Changing a minibinder against arsenate reductase

The target is an arsenate reductase from Actinomycetes, possibly a single domain of it. The site spans one face of a helix, the neighbouring strands and their loops.

Target sequence: MSDLAWVPRSCTLPTRERPLRAAEWDALFSERLRSLSRPRPLHLRLDLAGGPGVQERVRDLAERESGCCSFFTFTTAPGPGLVGLNVSVDQAHEAVLEALAVRAAAAGEQR

Starting sequence of the 66-residue binder: SLREAYRDLRRVARRIRRKARSMSRAEAIRQAYREMQRVLEKYGPDNEAVIDLMIEEFQALKRALN

Modelled complex:
């Protein structure tokens, strides 16, 4: 059983680095996730608590995830006290998006 | 405008495709992400139409780099 179940096998990140990346996302979600919604079936919205350096942290994670493996397209939107993170997938990967949503919600509840 | 955002996203995609001859796919994708995210922020990072344009152009670029 792997804590990386939501990271697709098509990701080019070396196997030993995958637990570290998952931990980075989990830490971000457990510390900062304030709300999660699904505006459309293939789009997930995560509102993260803002703060010094948070926008840069979120952009950096999204960039690194985009470069190694991703059915995901990330966008970020700064706002009053929040950083919006949008995640989208194509139709073939709706289940992967659901897995991410479940994991993010679980990590945020551990706060 | 939306037309300007589309033009800017396409310009990024063309530049990255040329540069991809001299960098890895992963590096090209990361640079494309940074530049397209900048376009999004210029034209409205919560503007749903601009977001959809970025998704489309970014995914098309990833396919072209395979």
């Amino acid at each position: 059983m792997s804590d990386l179940a939501w990271v697709p096998r098509s990701c080019t990140l070396p196997t030993r680095e995958r637990p570290l990346r998952a931990a980075e996302w989990d830490a971000l979600f457990s510390e900062r996730l304030r709300s999660l919604s699904r505006p459309r079936p293939l789009h997930l919205r995560l509102d993260l608590a803002g703060g010094p350096g948070v926008q840069e942290r979120v952009r950096d994670l999204a960039e690194r995830e985009s470069g190694c493996c991703s059915f995901f397209t990330f966008t970020t939107a700064p706002g009053p006290g929040l950083v919006g993170l949008n995640v989208s997938v194509d139709q073939a990967h709706e289940a992967v998006l659901e897995a991410l949503a479940v994991r993010a919600a679980a990590a945020g509840e551990q706060r | 405008s939306l037309r300007e955002a589309y033009r800017d996203l396409r310009r990024v995609a063309r530049r990255i495709r040329r540069k991809a001859r001299s960098m890895s796919r992963a590096e090209a994708i990361r640079q494309a992400y940074r530049e397209m995210q900048r376009v999004l922020e210029k034209y409205g990072p919560d503007n749903e139409a601009v977001i959809d344009l970025m998704i489309e152009e970014f995914q098309a670029l990833k396919r072209a780099l395979n």

The target's helix presents R59, A62, E63, S66 and G67, its strands present T73 to A77 and S88, and R40 lies in a loop. The binder meets them with its second and third helices and the connecting loop. All structures and binding effects here come from computation, not measurement. Each mutant is compared with the parent sequence, the best design up to that point.

With Y33F, the binder is expected to bind much less tightly. Binder Y33, on helix 2, lies against the target's A62, E63, S66 and F74. The change removes only a hydroxyl, yet the mutant cannot be placed reliably on the target. The old contacts do not explain why.

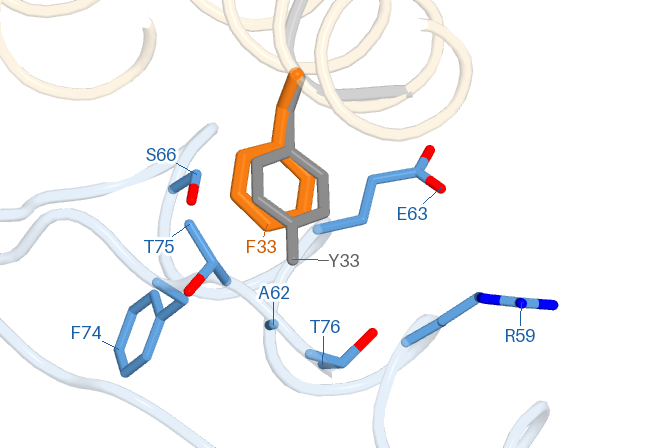
Y33F laid onto the parent's pose near target A62, E63, S66 and F74, with the old side chain gray, the new one orange and target residues blue. The close-ups each come from a single predicted structure, whose polar contacts are dashed; the description keeps to bonds found in a majority of the models.

The F58H mutant's predicted affinity is lower than the parent's. On helix 3, binder F58 touches target S66 and T73, while the smaller, more polar histidine keeps only T73. Binder Y33 also leaves target S66, so looser packing there may be the cost.

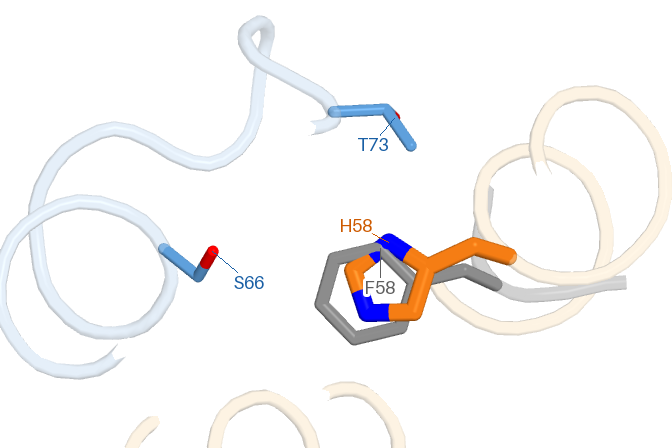
F58H beside target S66 and T73.

As far as predicted binding goes, I29F is about neutral. Binder I29, on helix 2, rests on target S66 and G67, which the phenylalanine only grazes. Binder A26 settles onto G67, perhaps compensating. The parent stays.

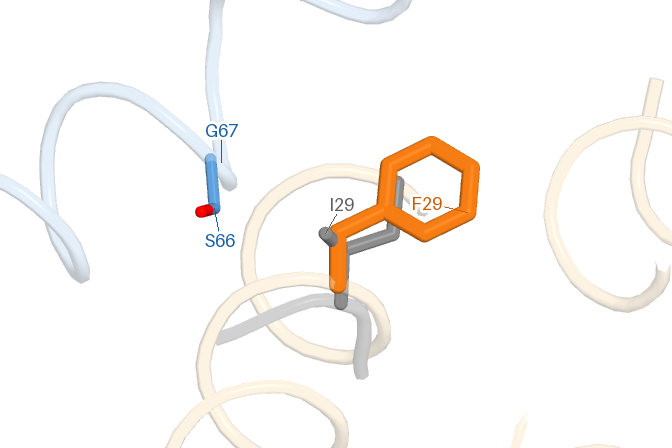
I29F beside target S66 and G67.

F58V likely makes the binder much looser. Valine keeps target T73 but loses S66, and the binder also gives up E48's salt bridge to target R40 and Q59's hydrogen bond to target T73. A short, branched side chain probably fills the ring's space poorly.

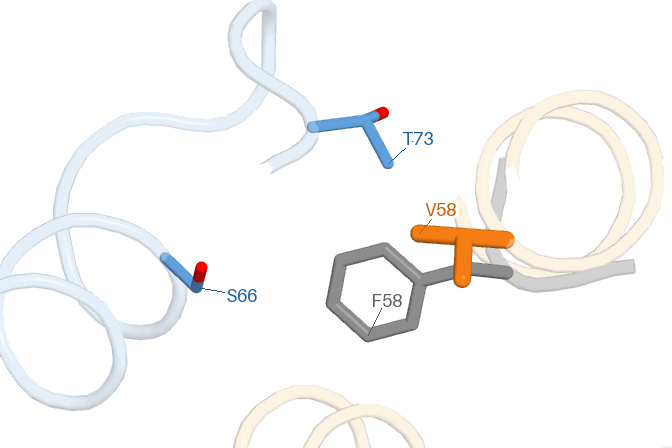
F58V with target S66 and T73.

The I51T mutant is modelled as a far worse binder than the parent. Binder I51, on helix 3, only brushes target T75 and N86, and threonine brushes just T75. So small a difference hardly explains the result, though a polar side chain here might disturb the binder's own packing.

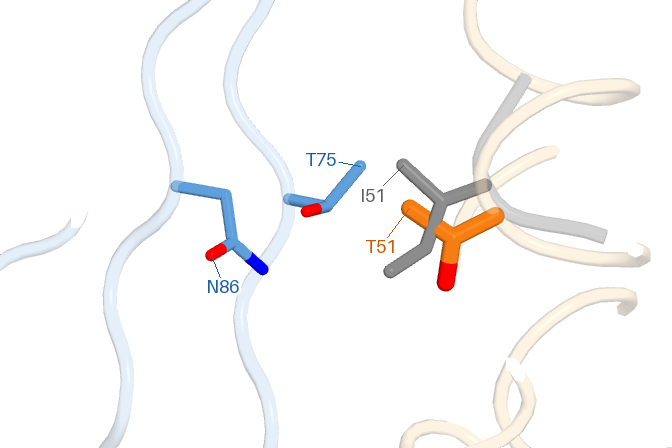
I51T near target T75 and N86.

Under R30N, the interface is predicted to become much weaker. Binder R30 lies along target E63 and G67 from helix 2, and with asparagine no dependable binding mode emerges. Asparagine may be too short to cover that surface, and it suits a helix poorly.

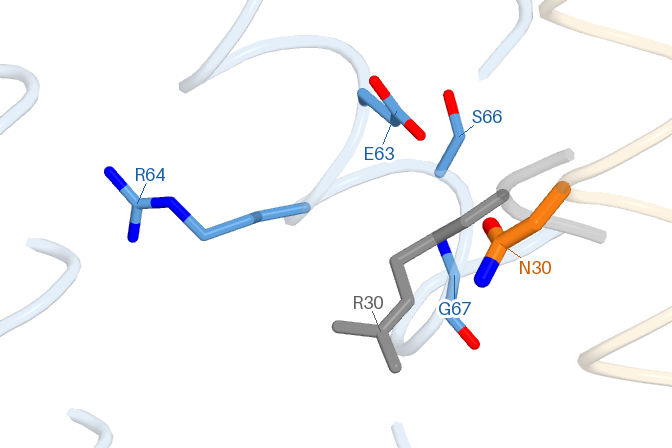
R30N facing target E63, R64, S66 and G67.

With D52Y, much looser binding is expected. Binder D52, on helix 3, forms a salt bridge with target R40. Tyrosine replaces that charge with a bulky neutral ring, and the mutant's position on the target becomes uncertain.

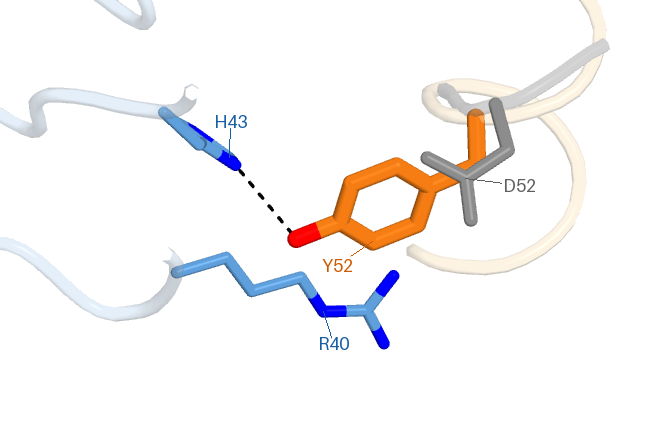
D52Y near target R40 and H43.

The D52N mutant's affinity also appears far lower than the parent's in the model. Asparagine is about the size of aspartate, yet it holds no lasting contact with the target. This suggests that the negative charge facing target R40 is what matters.

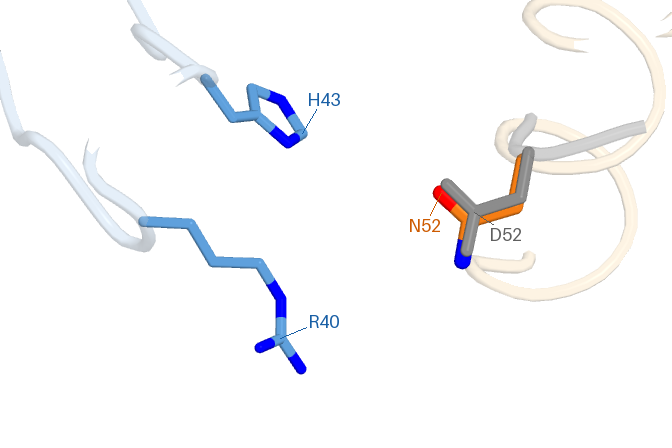
D52N near target R40 and H43.

For predicted binding, E41R is strongly detrimental. Binder E41, late in helix 2, pairs with target R59. The change sets one positive charge against another, and that repulsion may be why no convincing complex forms.

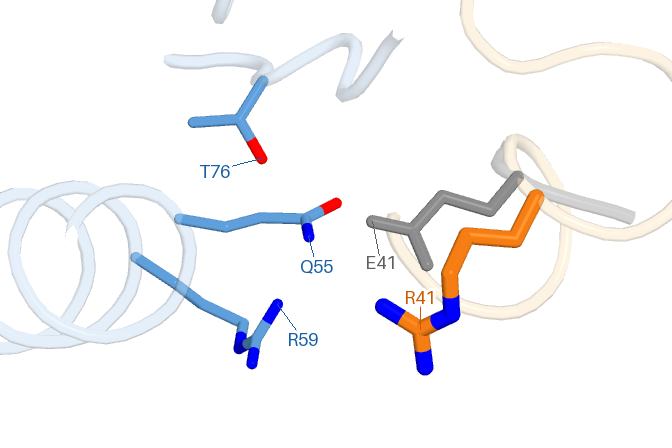
E41R facing target Q55, R59 and T76.

Q59F likely loosens the binder a great deal. Binder Q59, on helix 3, hydrogen bonds to target T73, whereas the mutant has no trustworthy placement. Phenylalanine cannot make that bond, and its rigid ring may fit badly against this polar patch.

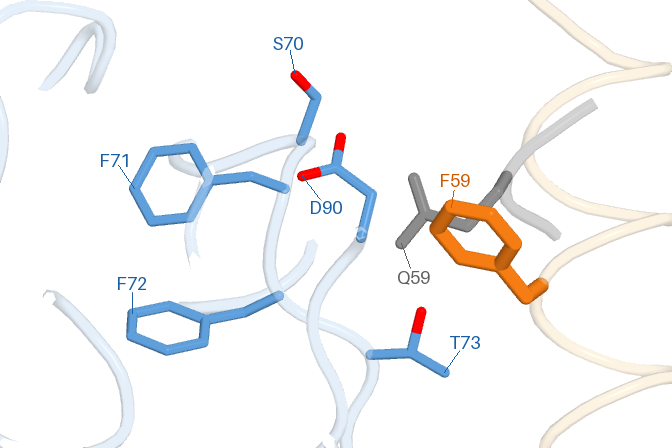
Q59F near target S70, F72, T73 and D90.

The mutant carrying Q59Y and K62N is predicted to be a far worse binder than the parent. On helix 3, binder Q59 bonds to target T73 and binder K62 to the backbone of target S70 and F72. The mutant does not dock convincingly. Either the ring or the shortened side chain could be responsible.

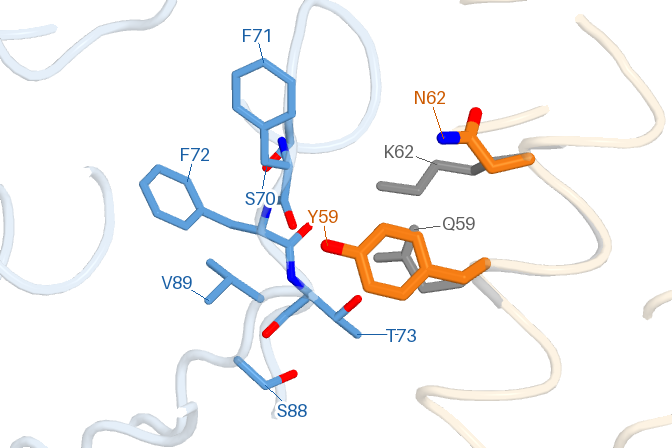
Q59Y and K62N laid onto the parent's pose near target S70, F72 and T73.

Under E41D, the modelled interface becomes stronger. Aspartate keeps the salt bridge to target R59 with one methylene fewer. The binder's A26, Q37 and D46 gain packing on the target's G67, R59 and A77 respectively, while some contacts lapse, including one of Q37's hydrogen bonds to target T76. The shorter acid may let the helix seat better. This mutant becomes the parent sequence.

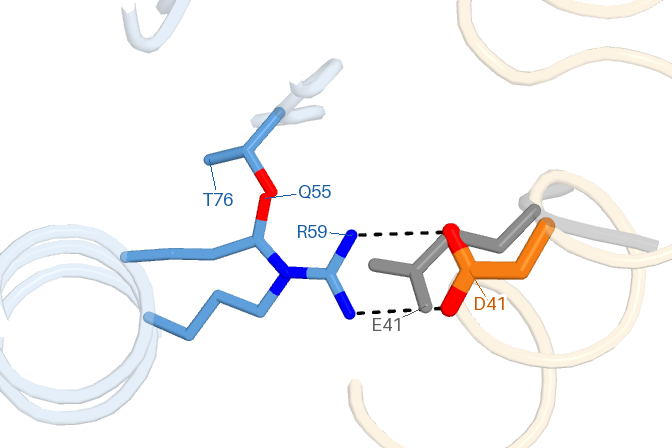
E41D with target Q55, R59 and T76.

With P45I and F58Y together, the binder is expected to bind much less tightly. Binder P45, in the loop, sits on target A77 and P78, and binder F58 now packs only on target T73. The mutant finds no reliable fit. Losing proline may relax the loop, or tyrosine's hydroxyl may crowd the interface, but the two cannot be separated.

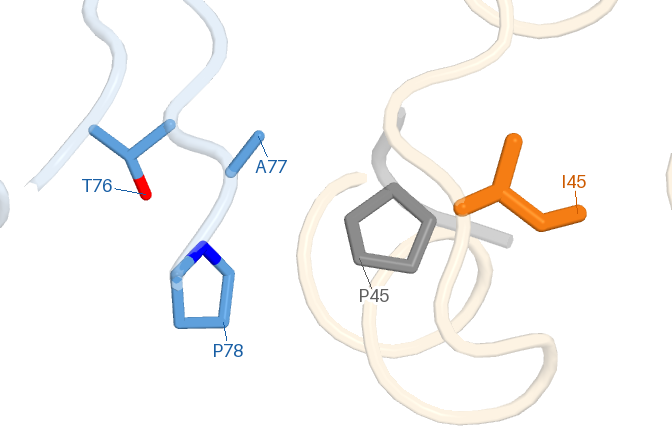
P45I near target T76, A77 and P78.

The L40N mutant's computed affinity is lower than the parent's. Binder L40, on helix 2, covers target T75, whereas asparagine only skims T76, and binder P45 slips off target A77. A nonpolar side chain probably suits the threonine's methyl group better.

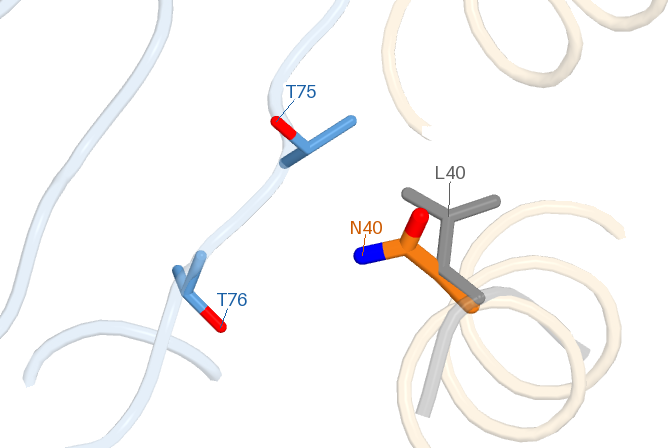
L40N beside target T75 and T76.

As far as predicted binding goes, A26S with Q59K is roughly neutral. On helix 2, binder S26 keeps alanine's contact with target G67 and adds a hydrogen bond to its backbone. In this parent, binder Q59 only grazes target T73, S88, V89 and D90, and lysine grazes T73 alone. The effects may be small or may cancel, and neither change is kept.

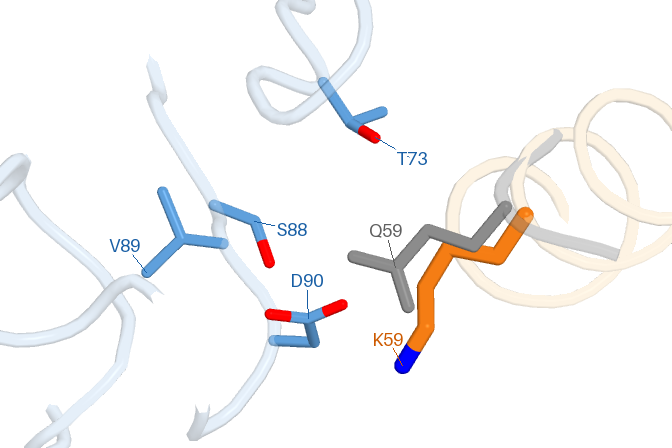
Q59K near target T73, S88, V89 and D90.

R30Q likely leaves the binder neither tighter nor looser. In this parent, binder R30 forms a salt bridge with target E63 as well as packing on E63 and G67. Glutamine loses the bridge but keeps the packing. Set beside R30N, on the earlier parent, this suggests that reach matters more than charge. The parent keeps R30.

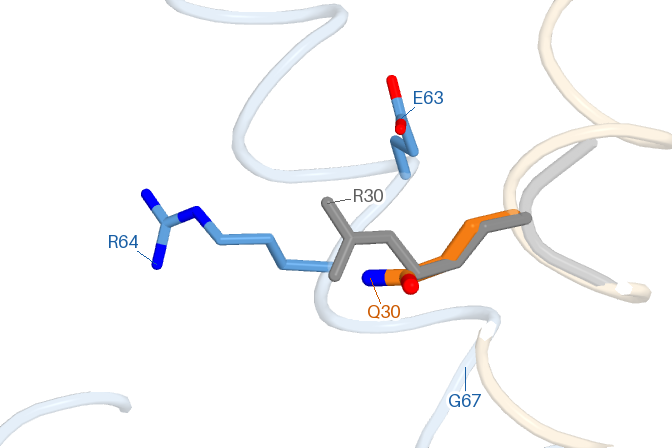
R30Q with target E63, R64 and G67.

The mutant with Q37Y and F58D is modelled as a far worse binder than the parent. Binder Q37, on helix 2, lies against target R59 and hydrogen bonds to the backbone of T76, while binder F58 covers target T73. No clear binding mode survives. Displacing the amide or burying an acid could each account for that.

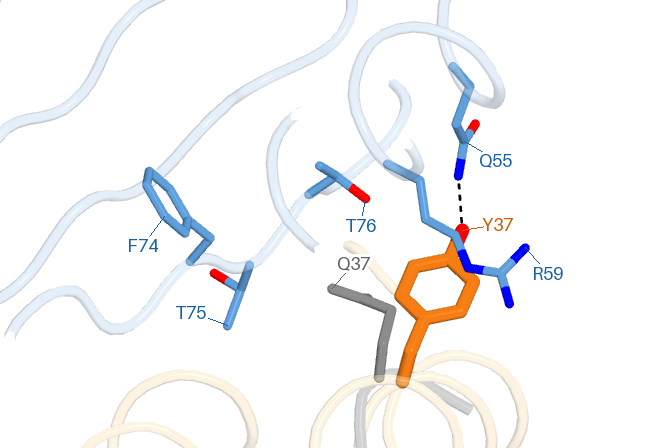
Q37Y near target R59, F74, T75 and T76.

Under R30F and Q37R, the interface is predicted to become much weaker. Binder R30 loses the charge that pairs with target E63, and the change at binder Q37 puts a positive charge beside target R59. The mutant cannot be positioned with confidence. Since R30Q tolerates losing the charge, ring bulk or repulsion from R59 are likelier causes, though neither is isolated.

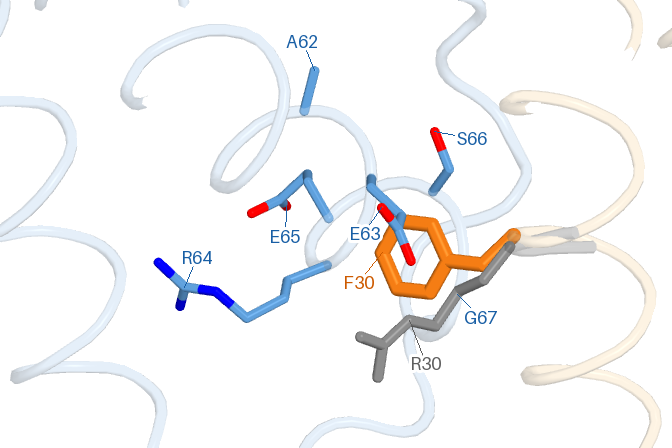
R30F laid onto the parent's pose near target E63, S66 and G67.

With Y33F and F58H together, the binder is expected to bind more tightly. Binder F33 keeps the tyrosine's packing on target A62, E63 and F74, and binder H58 stays on target T73. Binder Q37 regains its second hydrogen bond to target T76 and binder I55 reaches target H43, though R30's salt bridge goes. Each change alone was predicted to harm the starting design, so they may complement each other or depend on D41. The contacts do not settle which, and both are carried forward.

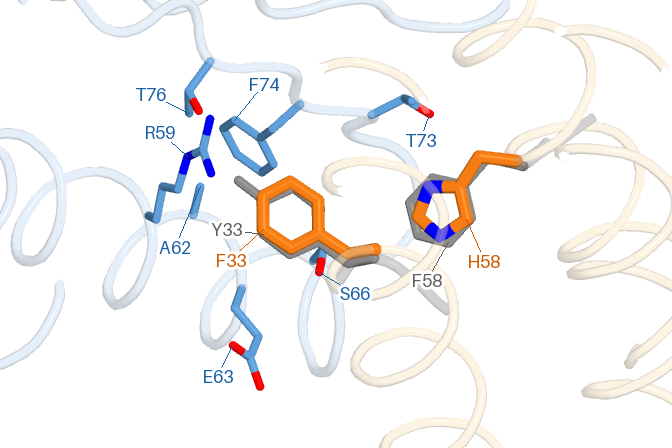
Y33F and F58H with target A62, E63, S66, T73 and F74.

This mutant, carrying Y33F, E41D and F58H, is the best design overall. Its interface is modelled with confidence, and it is predicted to bind far better than the starting design.

Final sequence: SLREAYRDLRRVARRIRRKARSMSRAEAIRQAFREMQRVLDKYGPDNEAVIDLMIEEHQALKRALN

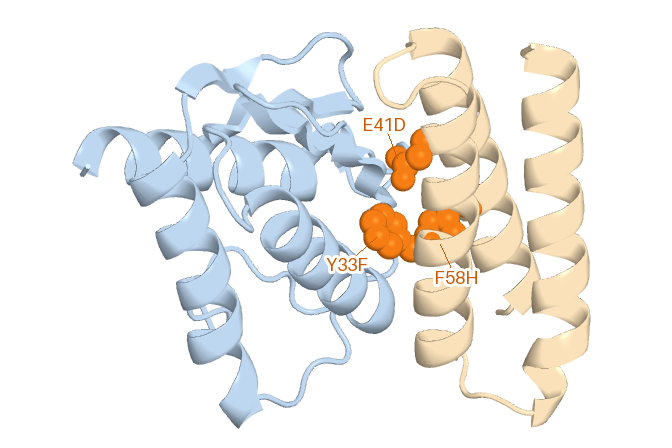
The final complex, with the target pale blue, the binder pale orange and the changed side chains at 33, 41 and 58 as orange spheres.

The predictions favor a binder with acids facing the target's arginines: D41, better than glutamate, against R59, and D52, alongside E48, against R40. Between them they favor nonpolar cover for the target's strands, with binder L40 and M54 on T75, I55 on T73, and isoleucine kept at 51. Rings at binder 33 and 58 lie on the target's helix and T73, and are best chosen together, with phenylalanine and histidine favored in the presence of D41. Binder Q37 and K62 supply hydrogen bonds to the target's backbone and P45 rests on target A77 and P78, although none of these was changed alone. Binder position 30 appears to need a long, flexible side chain over target E63 and G67, charged or not.

The predictions argue against a positive charge at binder 41, a neutral residue at 52, small polar replacements at 30, 40 or 51, valine at 58 and an aromatic ring at 59.